Engineer: This site sets exposed hydrophobic side chains beside several carboxylates, so a binder faces both greasy and charged surfaces. The target is a polymerase nucleotidyl transferase domain-containing protein from Bacteroidota.

Target sequence: MLDREQILNYLSANKAYFTSKYYVDKIGITGSFSRGDYTKNSDIDIVVFFNKEAKNNRIFRLYINLQEELEKHFHRNIDIIVNGKVLPAFQDKVLKETQYV

Starting nanobody: QVQLVESGGGPVEAGGSLRLSCAASGRTDSIKAFAWFRQAPGKEREFLSVLIWRVELTSIADSVKGRFTMSRDPAKITVYLQMNGLKPEDTAVYYCAALSRGVRGSYYDPETYYDWGQGTQVTVSS

Backbone model:
């Protein structure tokens, strides 16, 4: 079963790649994989900060392409949460639970 | 199941503005994205815009970029399409669609979406 450490190790090992290809400043996990209460069917919740080189008109495509690449790798639904664009009801929980690599 | 109800359509003079609304109800906790499409008589549904619900990221079709914008009200589980500088060519039935988590496919393709509203007519007179 996919576990928290497998996700963190992959993100850590590929952080330079995500920075170069997707303009990622910070990347981490949140949600059930960060808390440890995930199941076999849990979505993977990824938190991303894009750097300033990611212009606003590119962010939608960067978001989609990063999501698709991670879904292909992990064979799981990926929810990417972009910092500053979280629904208010989730903001405090997301920030508190996030573990960056 | 998600129910979608569009409103805000109607007649408008060229150069005018309209704001369309799409209110979602039912099993809304699984909605990943909302999209607006339109269909003119005898034509296929045309993609206009998509909004990723959790992060409010949007993409707008080039044909309406600069004139149309999409936004949300999370408290009402509602998305909007603000349409400015309307032209007779914008005359169509406008549809709201929703995409649930787990569904794969292009956000731009109407066949990716399983939940649709009944549509609202926009008629732009010269």
């Amino acid at each position: 079963m996919l576990d928290r450490e497998q996700i963190l190790n992959y993100l850590s090992a590929n952080k330079a790649y995500f920075t170069s290809k997707y303009y990622v400043d910070k990347i981490g996990i949140t949600g059930s994989f960060s808390r440890g209460d995930y199941t076999k069917n849990s979505d993977i919740d990824i938190v991303v900060f894009f750097n300033k080189e990611a212009k606003n008109n590119r962010i939608f495509r960067l978001y989609i392409n990063l999501q698709e690449e991670l879904e292909k790798h992990f064979h799981r639904n990926i929810d990417i949460i972009v910092n500053g664009k979280v629904l208010p009801a989730f903001q405090d929980k997301v920030l508190k639970e996030t573990q960056y690599v | 199941q998600v129910q979608l109800v569009e409103s805000g359509g109607g007649p408008v003079e060229a150069g005018g503005s309209l704001r369309l609304s799409c209110a979602a109800s039912g099993r809304t906790d699984s909605i990943k994205a909302f999209a607006w499409f339109r269909q003119a008589p005898g034509k296929e549904r045309e993609f206009l815009s998509v909004l990723i619900w959790r992060v409010e990221l949007t993409s707008i079709a080039d044909s309406v970029k600069g004139r149309f914008t999409m936004s949300r009200d999370p408290a009402k589980i509602t998305v909007y399409l603000q349409m400015n500088g309307l032209k007779p060519e914008d005359t169509a039935v406008y549809y709201c669609a929703a995409l649930s988590r787990g569904v794969r496919g292009s956000y731009y393709d109407p066949e990716t979406y399983y939940d649709w509203g009944q549509g609202t007519q926009v008629t732009v007179s010269s």

Analyst: All structures and binding effects here are computed, not measured. Numbering is sequential along each chain, without an antibody scheme. The binder's CDR2 loop covers target Ile59, Phe60, Tyr63 and Ile81, while binder Arg54, Arg101 and Arg104 pair with acidic residues. Each step mutates the parent sequence, the best binder so far.

Engineer: What does Lys32Ser+Leu57Gln do to target engagement?

Analyst: Much weaker engagement is predicted. Binder Lys32 only grazes target Gln67, but Leu57 rests against target Ile59, Phe60 and Tyr63. The variant has no reliable pose. A polar amide may suit that patch poorly, though neither mutation is isolated.

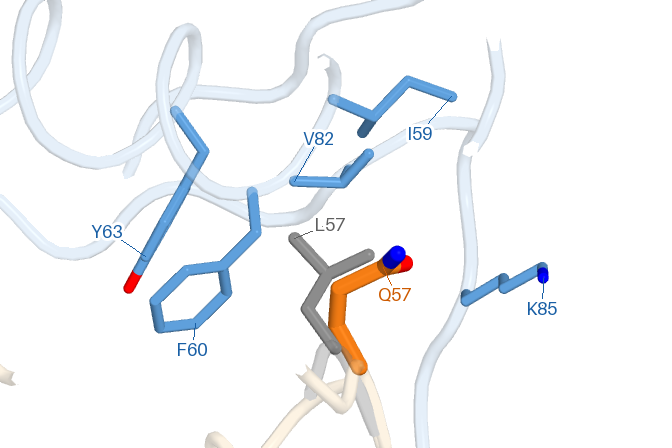
Leu57Gln near target Ile59, Phe60 and Tyr63, with the old side chain gray, the new orange and target residues blue. Here and below, any dashes link polar atoms that lie close in one sampled model; some don't hold up in repeat predictions, and the text doesn't count them.

Engineer: Does Lys32Arg+Tyr108Phe+Glu111Lys+Tyr114Ser bind more tightly?

Analyst: Yes, in the prediction, and it becomes the parent sequence. In CDR1, Arg32 forms salt bridges with target Glu71 and Asp79 and hydrogen-bonds to the Ile78 backbone, as its broad guanidinium group allows. In CDR3, Phe108 lies against target Phe60, Arg61 and Ile64, where tyrosine only brushes Phe60. Binder Gly102 gains a backbone hydrogen bond to target Asn77. Positions 111 and 114 make no lasting contact, but the credit stays with the whole set.

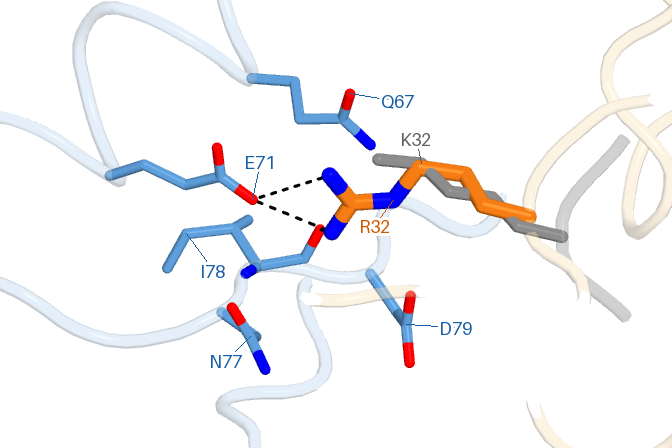
Lys32Arg beside target Glu71, Ile78 and Asp79.

Engineer: Is Arg32Leu+Ile52Thr+Arg54Ile+Leu57Arg an improvement?

Analyst: No, a large predicted setback, with no dependable pose. It removes arginines that pair with target Asp45, Glu71 and Asp79, and puts polar or charged groups where binder Ile52 and Leu57 meet hydrophobic surface. Both mismatches plausibly contribute.

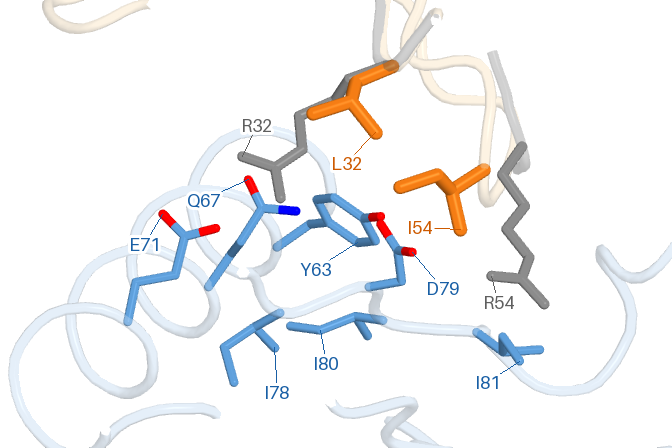
Arg32Leu+Arg54Ile overlaid on the parent's pose, near target Glu71, Asp79 and Ile81.

Engineer: Say we introduce Val50Phe+Ile52Thr+Leu57Phe+Arg101Asp. Gain, loss or no real change?

Analyst: A large computed loss, and the binder's placement becomes uncertain. Binder Arg101 pairs with target Asp43 and Asp79, which would likely repel aspartate. The new rings may also crowd the patch around target Phe60.

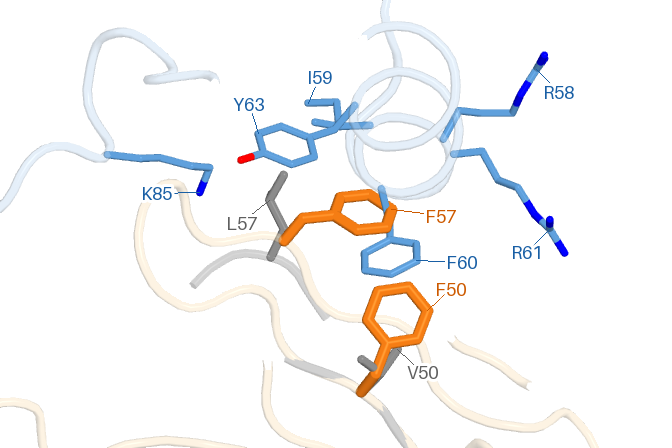
Val50Phe+Leu57Phe overlaid on the parent's pose, near target Ile59, Phe60 and Tyr63.

Engineer: How does Arg32Gln+Ile52Phe+Gly102Asn+Phe108Ser affect engagement?

Analyst: It is expected to be far weaker. No convincing pose emerges, but glutamine lacks the charge behind Arg32's salt bridges, and serine is probably too small to replace Phe108 against the target helix.

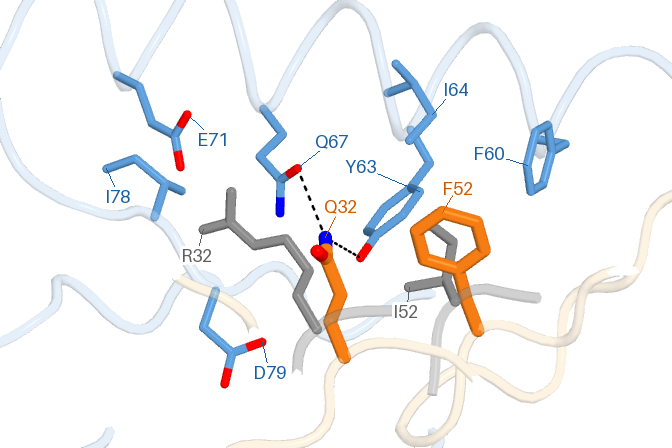
Arg32Gln+Ile52Phe with target Phe60, Tyr63, Glu71 and Asp79.

Engineer: Does Val50Met+Arg54Leu+Thr58Glu+Ser59Val bind more tightly than the parent sequence?

Analyst: No, modelled binding is much weaker, and the pose is unresolved. Leucine cannot reproduce Arg54's salt bridges to target Asp45 and Asp79, and the other mutations may disturb the fit around target Phe60.

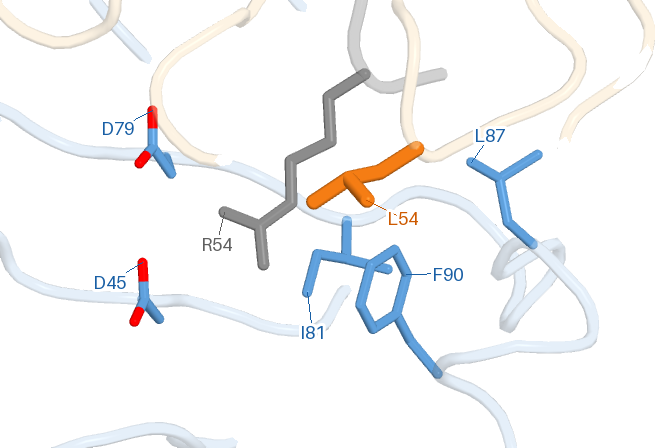
Arg54Leu near target Asp45, Asp79 and Ile81.

Engineer: Would Thr58Ile+Arg101Met+Tyr107Phe+Phe108Leu be an improvement?

Analyst: No, a predicted step backward. Met101 loses the salt bridges to target Asp43 and Asp79. Phe107 still touches target Ile64 but lacks the hydroxyl for bonding to Gln67, and Leu108 makes no stable contact. Binder Arg32 and Arg54 each lose a salt bridge too, which new contacts elsewhere apparently cannot offset.

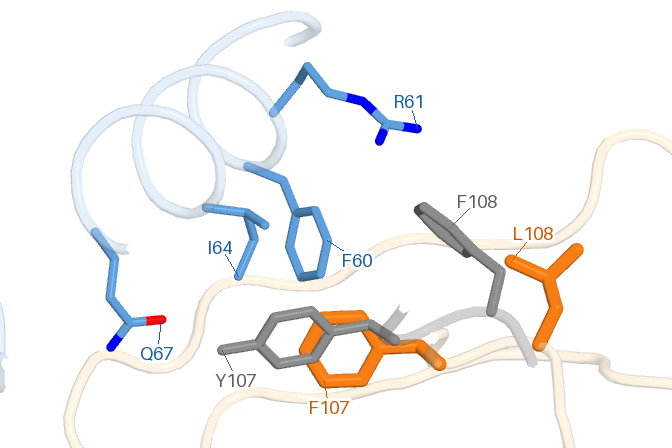
Tyr107Phe+Phe108Leu with target Phe60, Arg61, Ile64 and Gln67.

Engineer: Suppose we add Leu99Lys+Gly102Ser+Asp109Ser+Pro110Glu. Gain, loss or neither?

Analyst: A predicted gain, and all four carry forward. Ser102 merely skims target Asn77, where glycine makes a backbone hydrogen bond, and the others have no persistent contact before or after. The contacts do not explain this result.

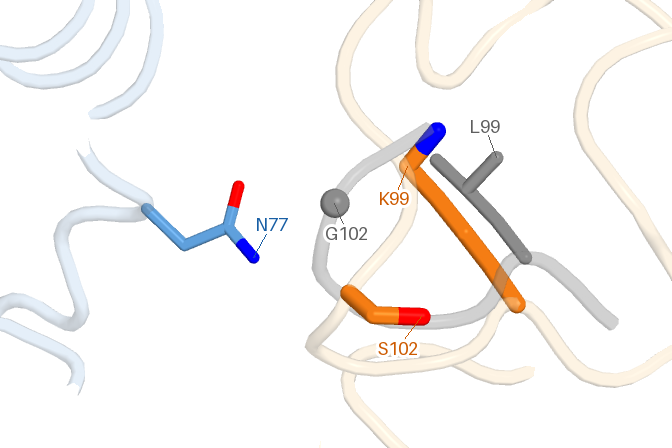
Leu99Lys+Gly102Ser with target Asn77.

Engineer: What is the consequence of Leu57Gly+Arg104Lys for engagement?

Analyst: Far weaker engagement is expected. Gly57 gives up leucine's packing against target Ile59, Tyr63 and Lys85. Lys104 keeps the charge but loses arginine's hydrogen bond to target Asn77 and close fit against Glu71, so shape may matter there as well.

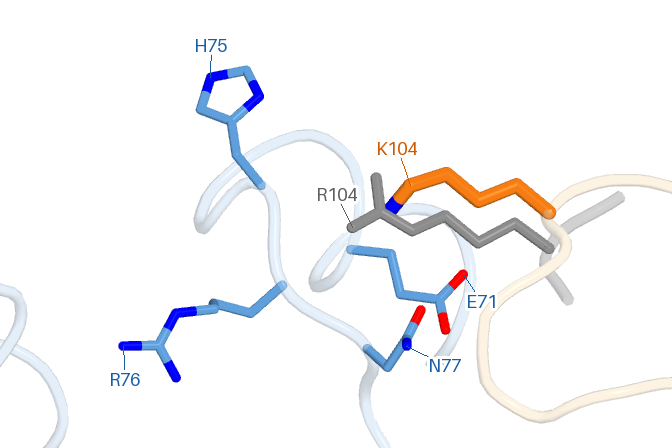
Arg104Lys near target Glu71, His75, Arg76 and Asn77.

Engineer: Is binding tighter with Arg32Ile+Arg54Lys+Ser102Thr+Phe108Ser?

Analyst: No, it is computed to be much weaker. Lys54 retains a salt bridge to target Asp79, but Ile32 and Ser108 lose their predecessors' contacts, and Thr102 no longer grazes target Asn77. Binder Tyr107 also loses its bond to target Gln67, suggesting that the disruption spreads.

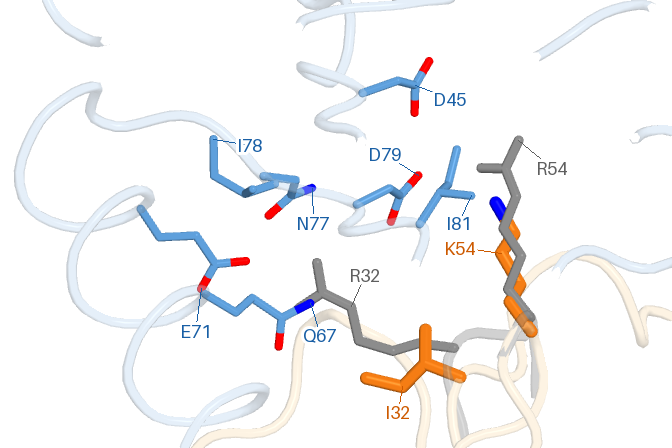
Arg32Ile+Arg54Lys near target Asp45, Glu71 and Asp79.

Engineer: Does Leu57Pro+Phe108Val improve on the parent sequence?

Analyst: No, it is predicted to be far worse, without a trustworthy pose. Both replacements offer less reach toward the target's hydrophobic helix, and proline may also distort CDR2.

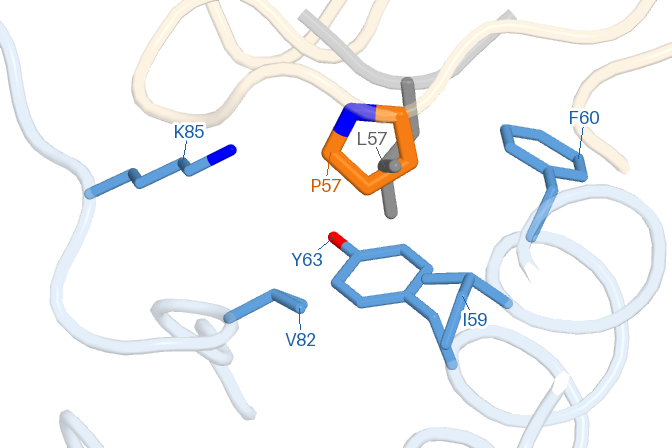
Leu57Pro near target Ile59, Tyr63 and Lys85.

Engineer: Take Ile52Val+Val55Ala+Leu57Phe+Ser102Asp. Gain, loss or no change?

Analyst: A large modelled loss, with no settled placement. Binder Ile52, Val55 and Leu57 all touch target Tyr63, so shrinking two and enlarging the third may spoil a shared fit.

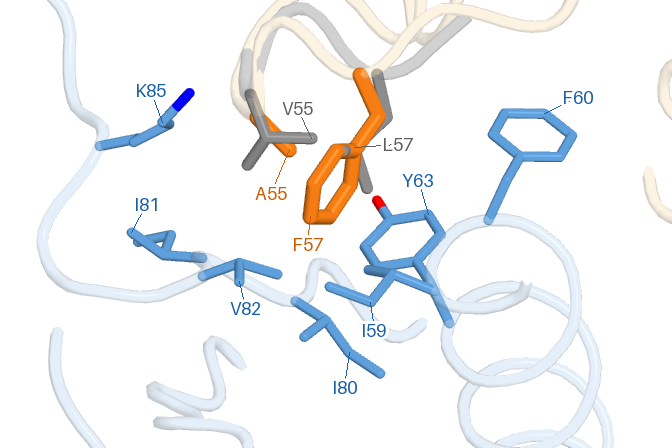
Val55Ala+Leu57Phe with target Tyr63, Ile81 and Val82.

Engineer: What happens to engagement with Ser100Pro+Val103Asn?

Analyst: Stronger engagement is predicted, making this the parent sequence. Neither position holds a target contact before or after. Proline might stiffen CDR3 in a useful shape, but that is conjecture.

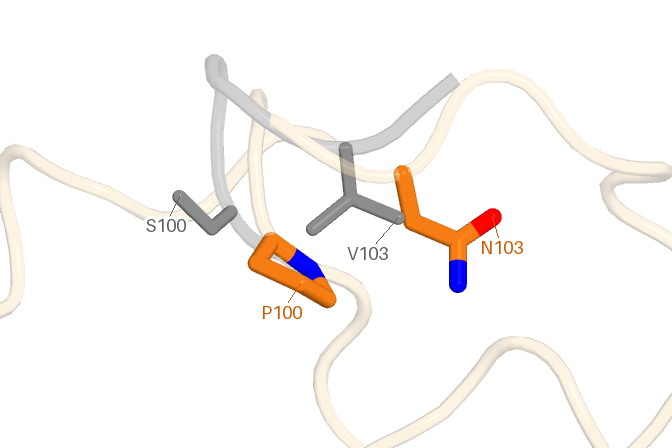
Ser100Pro+Val103Asn, with no target residue close enough to draw.

Engineer: Does Val55Ile+Leu57Phe+Arg104Ile+Tyr107Gly bind more tightly?

Analyst: No, predicted binding is much weaker, and no clear pose forms. In the parent sequence, Arg104 hydrogen-bonds to target Asn77, while Tyr107 covers target Phe60 and Ile64 and bonds to Gln67. Removing those groups is probably costly, whatever the CDR2 mutations contribute.

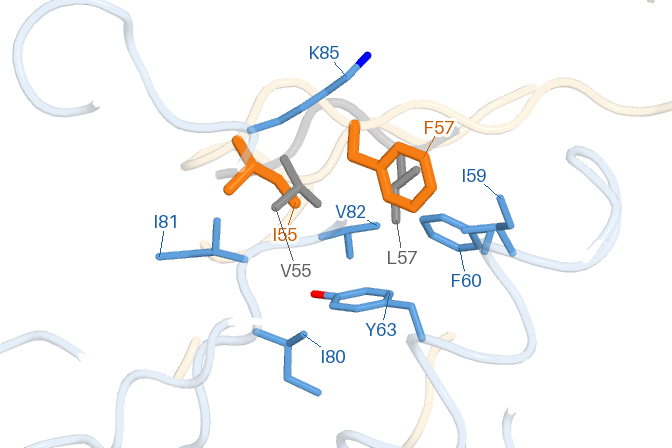
Val55Ile+Leu57Phe near target Tyr63, Ile81 and Lys85.

Engineer: Is Val55Leu+Leu57Trp+Ser59Trp+Arg101Tyr an improvement?

Analyst: No, a large step backward in the prediction. Both tryptophans touch more of the target, but Tyr101 trades the salt bridges to target Asp43 and Asp79 for a backbone hydrogen bond to Asn77. Binder Pro74, Tyr107 and Phe108 also lose packing, perhaps because the added bulk shifts the binder.

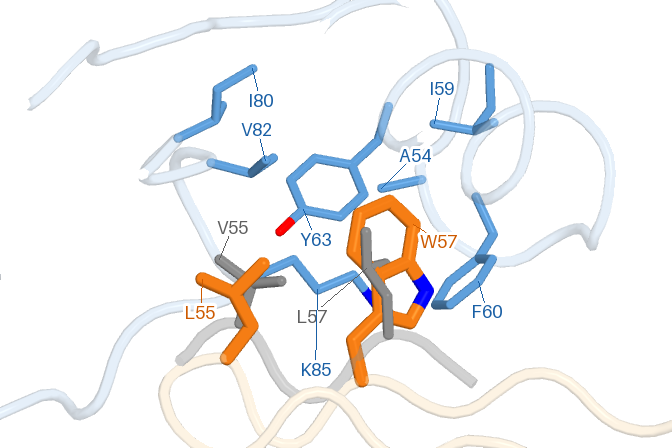
Val55Leu+Leu57Trp with target Ile59, Phe60, Tyr63 and Lys85.

Engineer: Say we make Phe34Leu+Thr112Ser. Gain, loss or no real change?

Analyst: No real change is expected, so the parent sequence stays. Neither position steadily touches the target with either side chain.

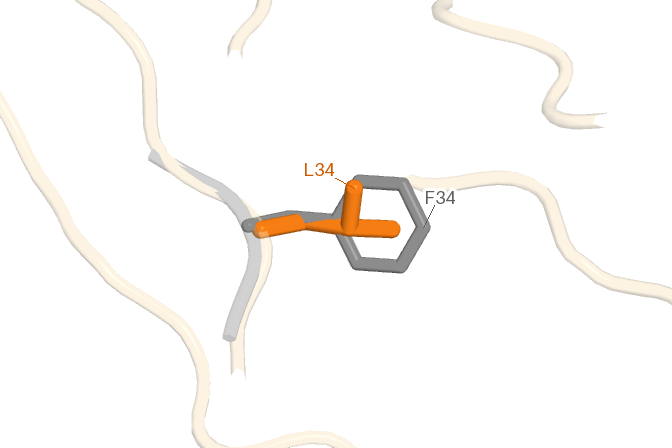
Phe34Leu, with no target residue near enough to show.

Engineer: What does Ser102Arg+Phe108Ile mean for engagement?

Analyst: Weaker predicted engagement. Arg102, like serine, only brushes target Asn77, while Ile108 loses the contacts with target Phe60, Arg61 and Ile64. Binder Arg32 also loses its bond to the target Ile78 backbone. A branched side chain may be a poor substitute for the flat ring.

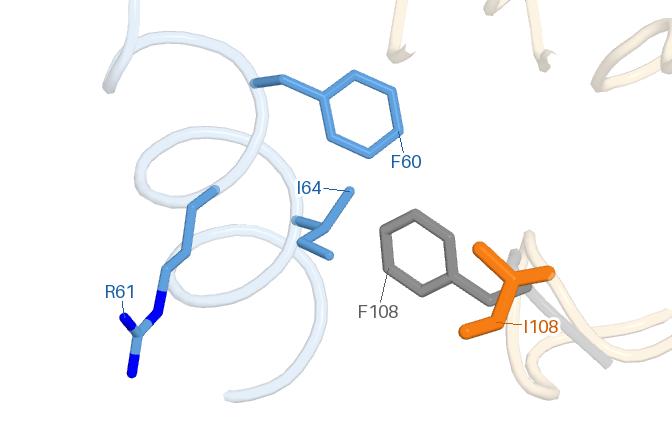
Phe108Ile beside target Phe60, Arg61 and Ile64.

Engineer: Which design is best overall?

Analyst: The one combining Lys32Arg+Tyr108Phe+Glu111Lys+Tyr114Ser, Leu99Lys+Gly102Ser+Asp109Ser+Pro110Glu and Ser100Pro+Val103Asn. It is predicted to bind far better than the start, with a confidently modelled interface.

Final sequence: QVQLVESGGGPVEAGGSLRLSCAASGRTDSIRAFAWFRQAPGKEREFLSVLIWRVELTSIADSVKGRFTMSRDPAKITVYLQMNGLKPEDTAVYYCAAKPRSNRGSYFSEKTYSDWGQGTQVTVSS

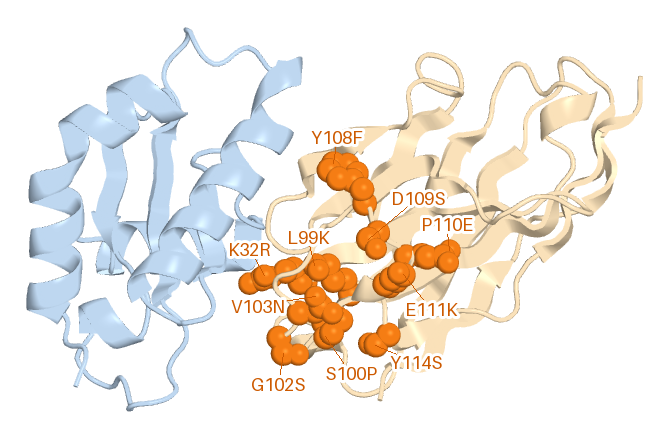
The final complex, with the target pale blue, the binder pale orange and side chains that differ from the start as orange spheres.

Engineer: What does this target want from a binder?

Analyst: The predictions favor moderately sized aliphatic residues at binder positions 50, 52, 55 and 57, over target Ile59, Phe60, Tyr63 and Ile81. Beside them, they favor aromatic Phe108 and Tyr107 against the helix, with tyrosine bonding to target Gln67. The acidic region suits arginines: binder Arg32 and Arg104 at target Glu71, binder Arg54 at target Asp45 and Asp79, and binder Arg101 at target Asp43 and Asp79.

Because the mutations come in groups, each preference is an inference. With that caution, the predictions argue against replacing those arginines, removing the rings at 107 and 108, or making the hydrophobic CDR2 cluster polar, smaller or much bulkier.